# Minibinder design against a DUF86 domain-containing protein

The target was a DUF86 domain-containing protein from Ignavibacterium.

Target sequence: MHDKEVLEKHLNALYLNLKNLEKHKGISESDLRNNIDLLWILERGIYLSLQNIFDTFVHYIVSYLNDEWESYADIAEVLFRNNIIDQEKKQLLIQMAGFRNRLSHDYLGLDNKVLIEIVNNRLDDFYYFAKIISNLIDENDH

Starting minibinder sequence: MKITVKELKELLEEKTKDVEFTPTPNTYLDEEAINYLLSEEYLEENKSEENIKTIFAIVLNILKNIPEDRILDVDISYVLK

All structures and outcomes described here were computed, and none was tested in the laboratory.

## Helices 3 and 4 and the binding loop

The first mutant combined the binder changes F21L, Y42F and N51Q. In the starting design, which served as the reference, F21 rested on target Q87 and Q91, Y42 grazed target A73 and I94, and N51 lay against target E77. Predicted binding was reduced. F42 packed more closely and Q51 kept its contact, but L21 no longer reached target Q91, perhaps because leucine offers less surface than an aromatic ring.

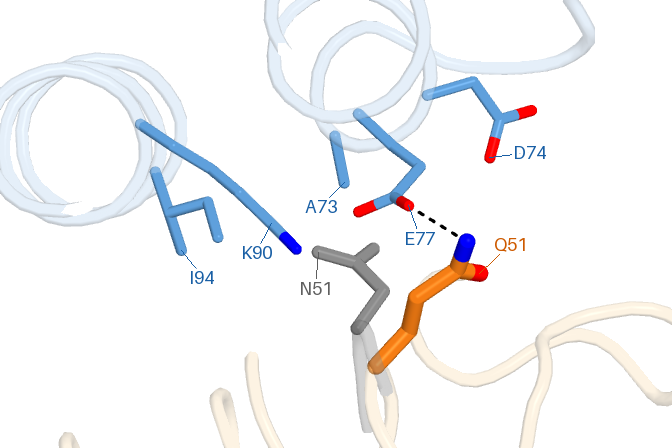
N51Q near target D74, E77 and K90, with the old side chain gray, the new one orange and target residues blue. Dashes in these pictures mark polar contacts in a single prediction; the discussion ignores those that don't recur across predictions.

Y42F was next paired with E45F and N46H in helix 3. Binder E45 had packed against target S71, while N46 only brushed target A73 and D74. Predicted affinity decreased sharply, and no reliable complex was modelled. Added rings may have been hard to fit beside this largely polar target loop.

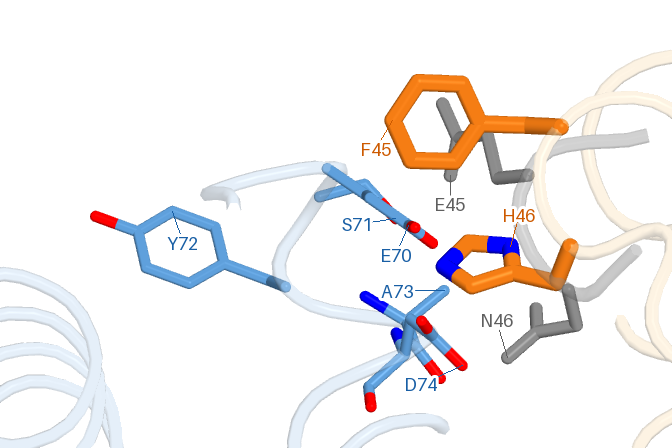
E45F and N46H overlaid on the reference pose near target S71, A73 and D74.

T24Y and Y28A altered the binder's loop. T24 had hydrogen-bonded to target Q91. Y28 had nestled among target L92, Q95, M96, F99, I118 and F126 and hydrogen-bonded to target D125. Predicted binding was greatly reduced, leaving the binder's placement uncertain. Alanine would leave this pocket mostly empty, although the larger residue at 24 could also have contributed.

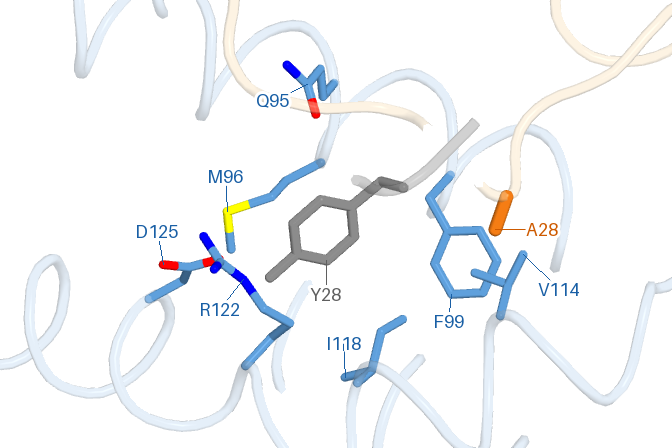
Y28A overlaid on the reference pose near target M96, F99, I118 and D125.

Another mutant carried T27D and T54W. Binder T27 had touched target R122 and hydrogen-bonded through its backbone to target Q95, while T54 sat against target I94. Predicted affinity fell steeply, with no dependable pose. One possibility is that tryptophan was too large for the gap between the helices.

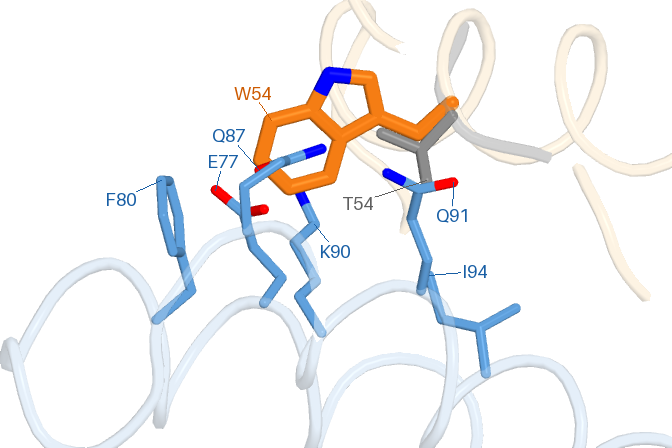
T54W overlaid on the reference pose near target K90, Q91 and I94.

P23R and E45L replaced a proline at the edge of target Q91 and the glutamate resting on target S71. A large decrease in predicted affinity followed, and the docking became uncertain. Proline restricts backbone motion, so its removal may have loosened the binder's loop, though E45L was not tested separately.

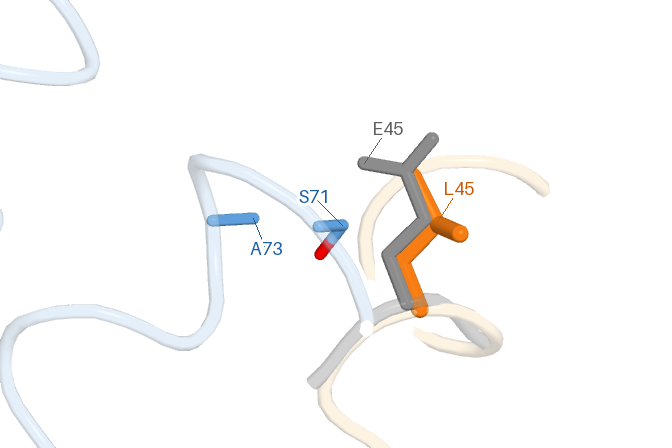
E45L overlaid on the reference pose near target S71 and A73.

L29F and N46Y introduced rings where leucine had packed on target Q95, G98 and F99 and asparagine had skimmed target A73 and D74. Predicted binding was much reduced. F29 kept the same partners and Y46 packed on target A73 and I94, but binder T22 and T24 lost their backbone hydrogen bonds to target Q91. The extra bulk may have shifted the loop.

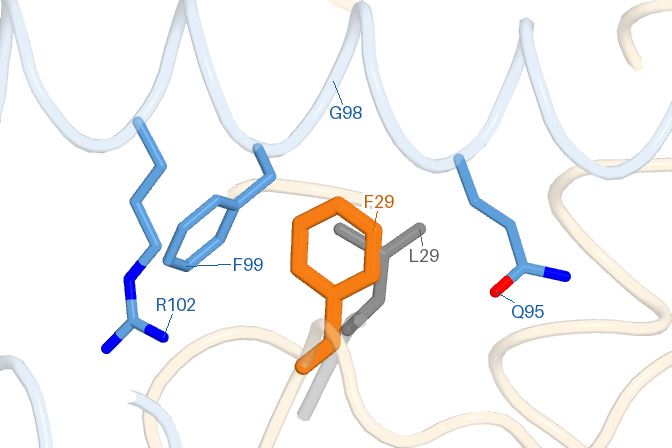
L29F beside target Q95, G98, F99 and R102.

In helix 4, E50Y was combined with I58A. E50 had made glancing contact with target E77 and K90, and I58 had packed on target I94 and Q95. Predicted affinity decreased greatly, and no trustworthy pose emerged. Shortening I58 probably removed useful hydrophobic packing, though the tyrosine may have shared responsibility.

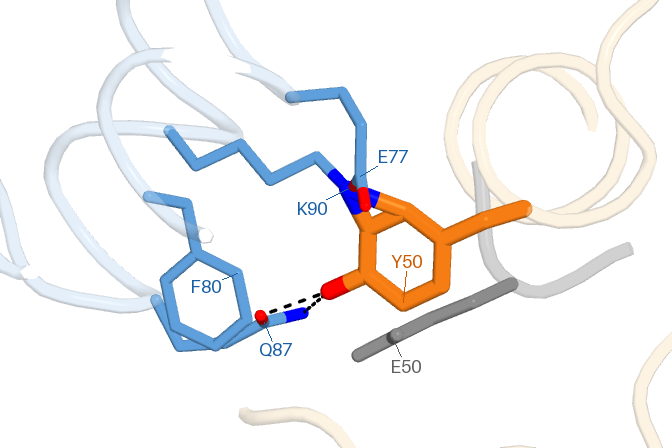
E50Y near target E77, F80, Q87 and K90.

E50Y appeared again with N46I and I55W. All three original side chains had only light contacts: N46 with target A73 and D74, E50 with target E77 and K90, and I55 with target I94. Predicted binding was severely reduced, with no well-defined complex. Light contact evidently did not guarantee room for larger, less polar groups.

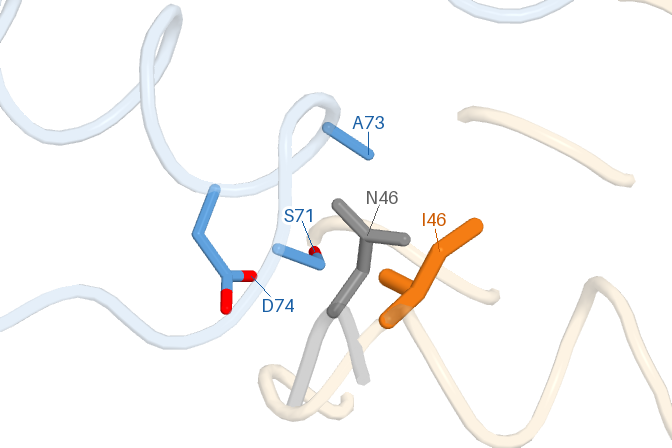
N46I near target S71, A73 and D74.

I55N and A57I changed the residue grazing target I94 and an alanine with no lasting target contact. Predicted binding was improved, and this mutant became the reference. N55 still grazed target I94, and I57 just reached target Q91. Nearby, binder T54 gained a hydrogen bond to target Q87 and packing on target K90, while T24 lost its side-chain hydrogen bond to target Q91. Helix 4 may have settled differently, but neither change could be credited alone.

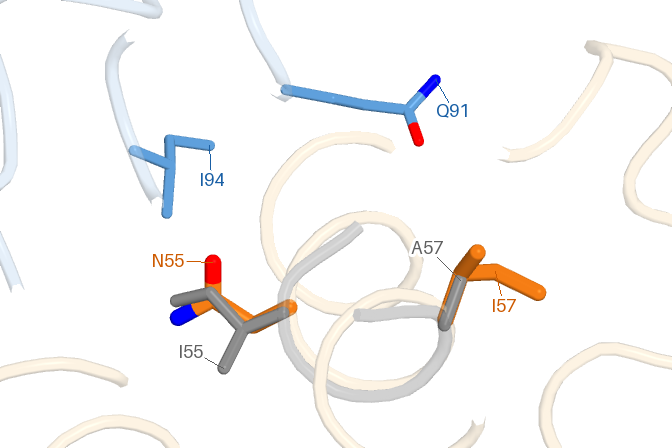
I55N and A57I near target Q91 and I94.

N46R and N61E replaced two asparagines that had no persistent target contact in the new reference. Predicted affinity increased, and both changes were carried forward. R46 formed a salt bridge with target E70, whereas E61 stayed clear of the target. A long, positive side chain plausibly suited this acidic region, although an indirect effect of E61 could not be excluded.

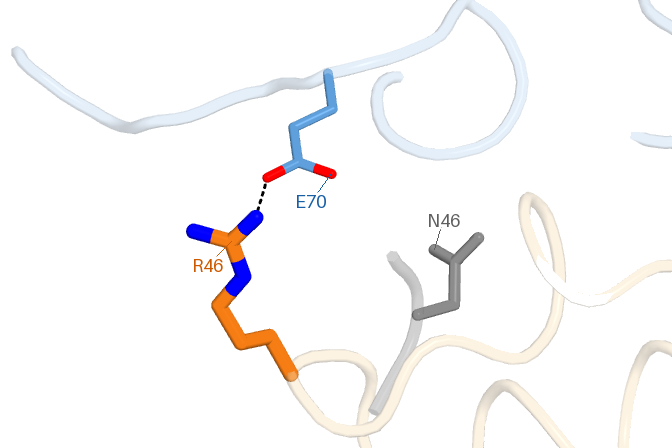
N46R near target E70, with the earlier binder overlaid on the new pose.

## The loop pocket and the edges of the interface

P23H, T24N and Y28L were made together. P23 had brushed target Q91, T24 had hydrogen-bonded to target E88 and Q91, and Y28 had filled the pocket beside target D125. Predicted binding was greatly reduced, and the binder could not be placed reliably. Leucine is hydrophobic but lacks tyrosine's reach and hydroxyl, which may have mattered alongside the altered loop.

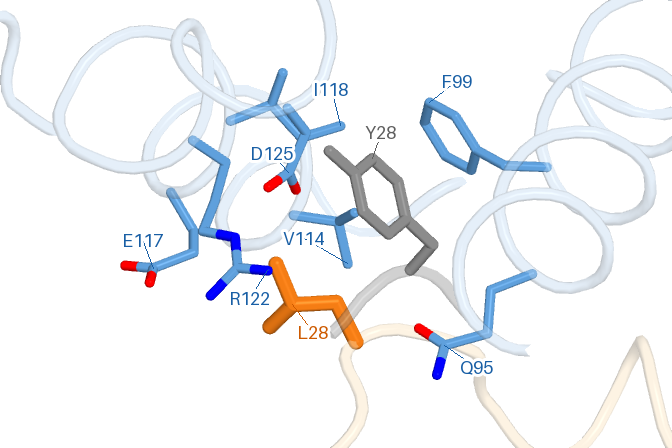
Y28L overlaid on the reference pose near target F99, I118 and D125.

Y28V shortened the same pocket residue, while E44H removed a negative charge lying near target E70. Predicted affinity dropped sharply, with no convincing pose. Any relief of repulsion was apparently outweighed, most likely because valine could neither fill the pocket nor hydrogen-bond to target D125.

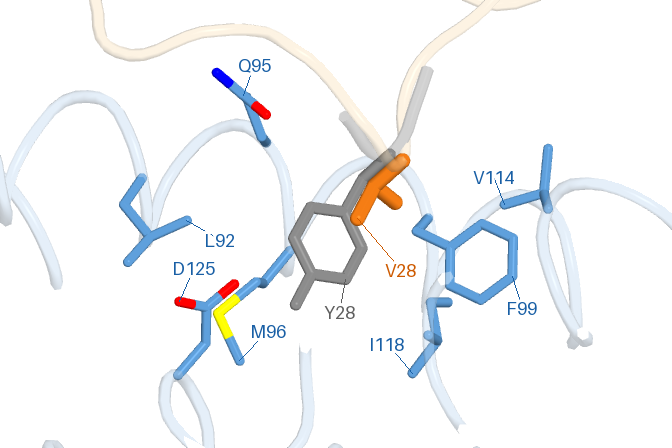
Y28V overlaid on the reference pose near target L92, M96, F99 and D125.

T22Y and I58F enlarged a loop residue whose backbone bonded to target Q91 and a helix residue packed on target I94. The mutant showed a large loss of predicted binding and no settled orientation. A rigid ring at either site might have disturbed the fit against the target helix.

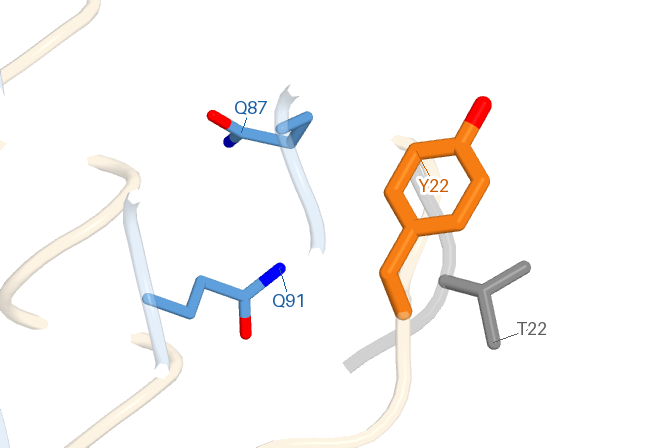
T22Y overlaid on the reference pose near target Q87 and Q91.

S48V and E50I affected a serine with no steady target partner and a glutamate that brushed target K90. Predicted affinity decreased markedly, and the pose was unreliable. Such sparse contacts did not explain the result. An effect on the binder's own shape near the start of helix 4 was possible.

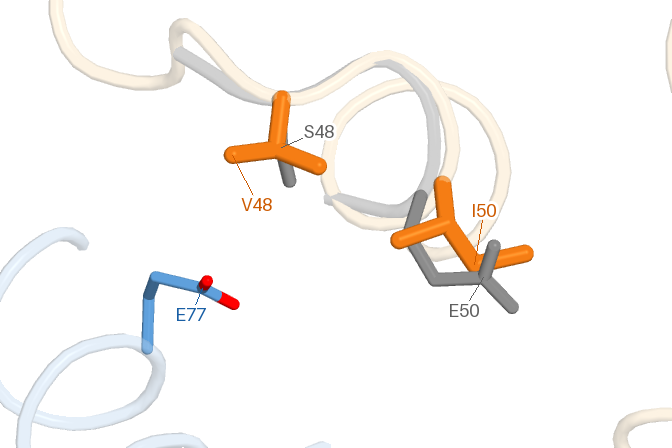
S48V and E50I overlaid on the reference pose near target E77.

Y28R and L29V replaced the pocket tyrosine and its neighbor, which lay on target Q95 and G98. Predicted binding was strongly reduced, and no credible complex resulted. Arginine could in principle pair with target D125, but it was probably a poor substitute for a ring among hydrophobic side chains. Valine may also have thinned the adjacent packing.

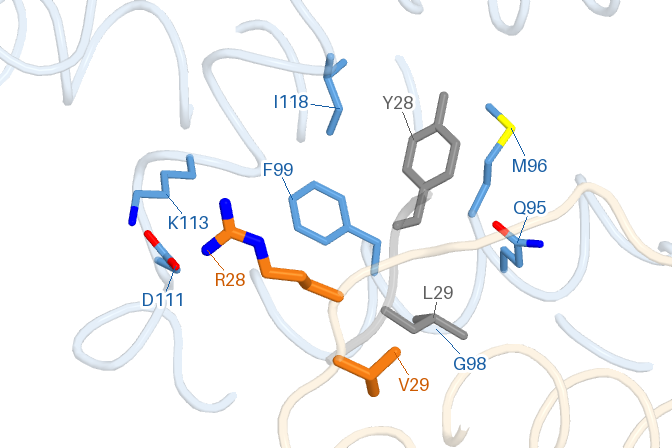
Y28R and L29V overlaid on the reference pose near target Q95, M96, G98 and F99.

## The target's arginines and the helical contacts

T27W and D30A changed the threonine touching target Q95 and R122 and the aspartate that formed a salt bridge with target R102. Predicted affinity decreased greatly, leaving the arrangement in doubt. Alanine could not maintain the salt bridge, and tryptophan may have crowded the loop.

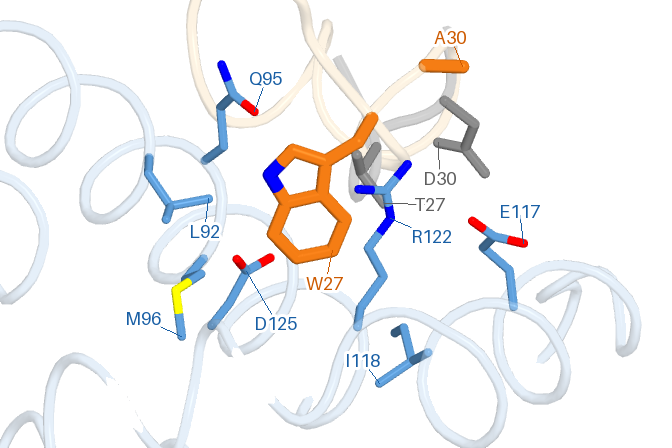
T27W and D30A, with target residues including Q95, I118 and R122.

A33D and N35K were combined with N55I, which restored the original isoleucine. Binder A33 and N35 had made no steady target contact, and N55 had only grazed target I94. Predicted binding was improved, making this mutant the reference. D33 formed a salt bridge with target R102 as binder E32 lost its own, I55 packed on target I94, and K35 remained unengaged. Binder Y28 also regained a backbone hydrogen bond to target Q95. A better-placed charge and closer hydrophobic packing were both plausible contributors.

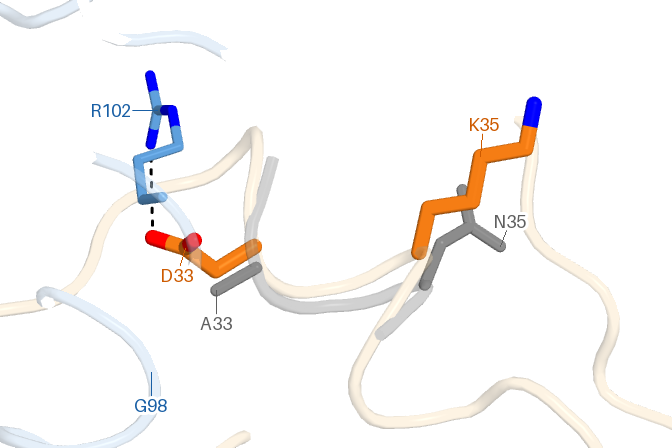
A33D and N35K near target G98 and R102.

N26D was paired with the reversion R46N. Binder N26 had lightly touched target Q95, and R46 by then formed a salt bridge with target D74. Predicted affinity decreased substantially. D26 gained a salt bridge with target R122 and a backbone hydrogen bond to target Q95, but binder P25 lost its bond to that glutamine. N46 hydrogen-bonded to target S71 instead of pairing with D74. The new charge pair apparently failed to offset the loss of R46 or the rearranged loop.

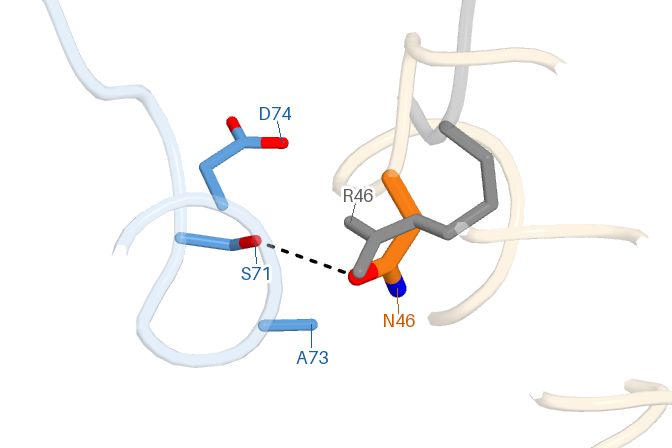
R46N near target S71, A73 and D74.

I57R and I58E put charges in place of isoleucines that had brushed target Q91 and packed on target I94, respectively. Predicted binding was greatly reduced. R57 made no lasting contact, and E58 left target I94 to hydrogen-bond with target Q95. Binder T24 and T27 lost their backbone bonds to target Q91 and Q95, suggesting that the glutamate both gave up hydrophobic packing and competed with the loop.

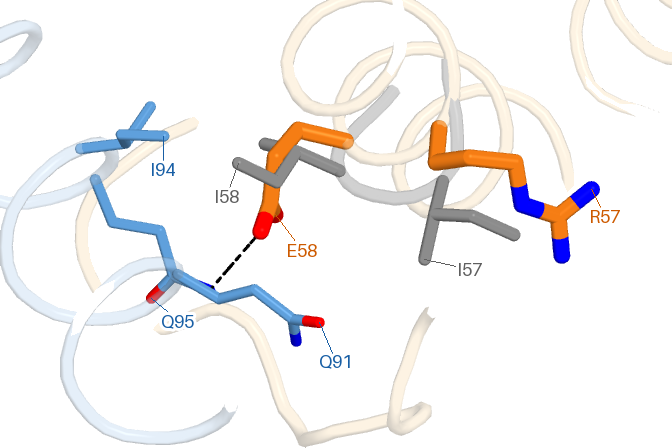
I57R and I58E near target Q91, I94 and Q95.

## The interface as a whole

The best design was the reference obtained with A33D, N35K and N55I. It differed from the start by A33D, N35K, N46R, A57I and N61E, had much higher predicted affinity, and was modelled with a confident interface.

Final sequence: MKITVKELKELLEEKTKDVEFTPTPNTYLDEEDIKYLLSEEYLEERKSEENIKTIFIIVLEILKNIPEDRILDVDISYVLK

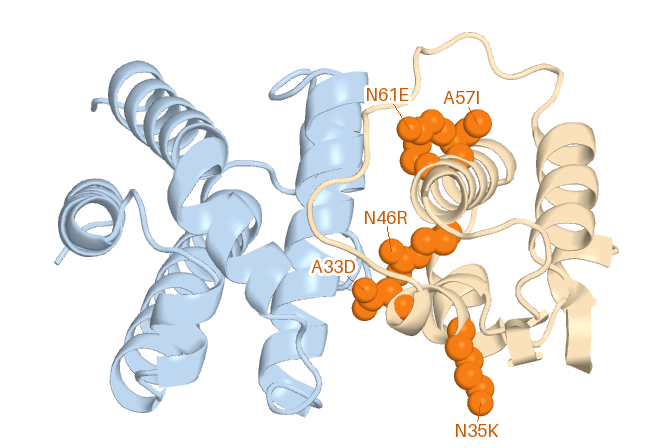
The final complex, with the target pale blue, the binder pale orange and side chains that differ from the start as orange spheres.

The predictions favored keeping the binder's loop intact, with F21 against target Q87 and Q91, backbone hydrogen bonds to target Q91 and Q95, and leucine at 29. At its center, Y28 offered a ring to the hydrophobic pocket and a hydroxyl to target D125. Every mutant replacing it had far lower predicted affinity, although each carried other changes too.

Around this loop, the models favored aspartates at binder positions 30 and 33 facing target R102, and arginine at 46 near target E70 and D74. Helix 4 was best served by compact polar residues at 51 and 54 and isoleucines at 55 and 58 against target I94, with another at 57. They disfavored combinations that added bulky rings along the interface, put charge at 57 and 58, or gained a local contact at the expense of the loop's backbone hydrogen bonds.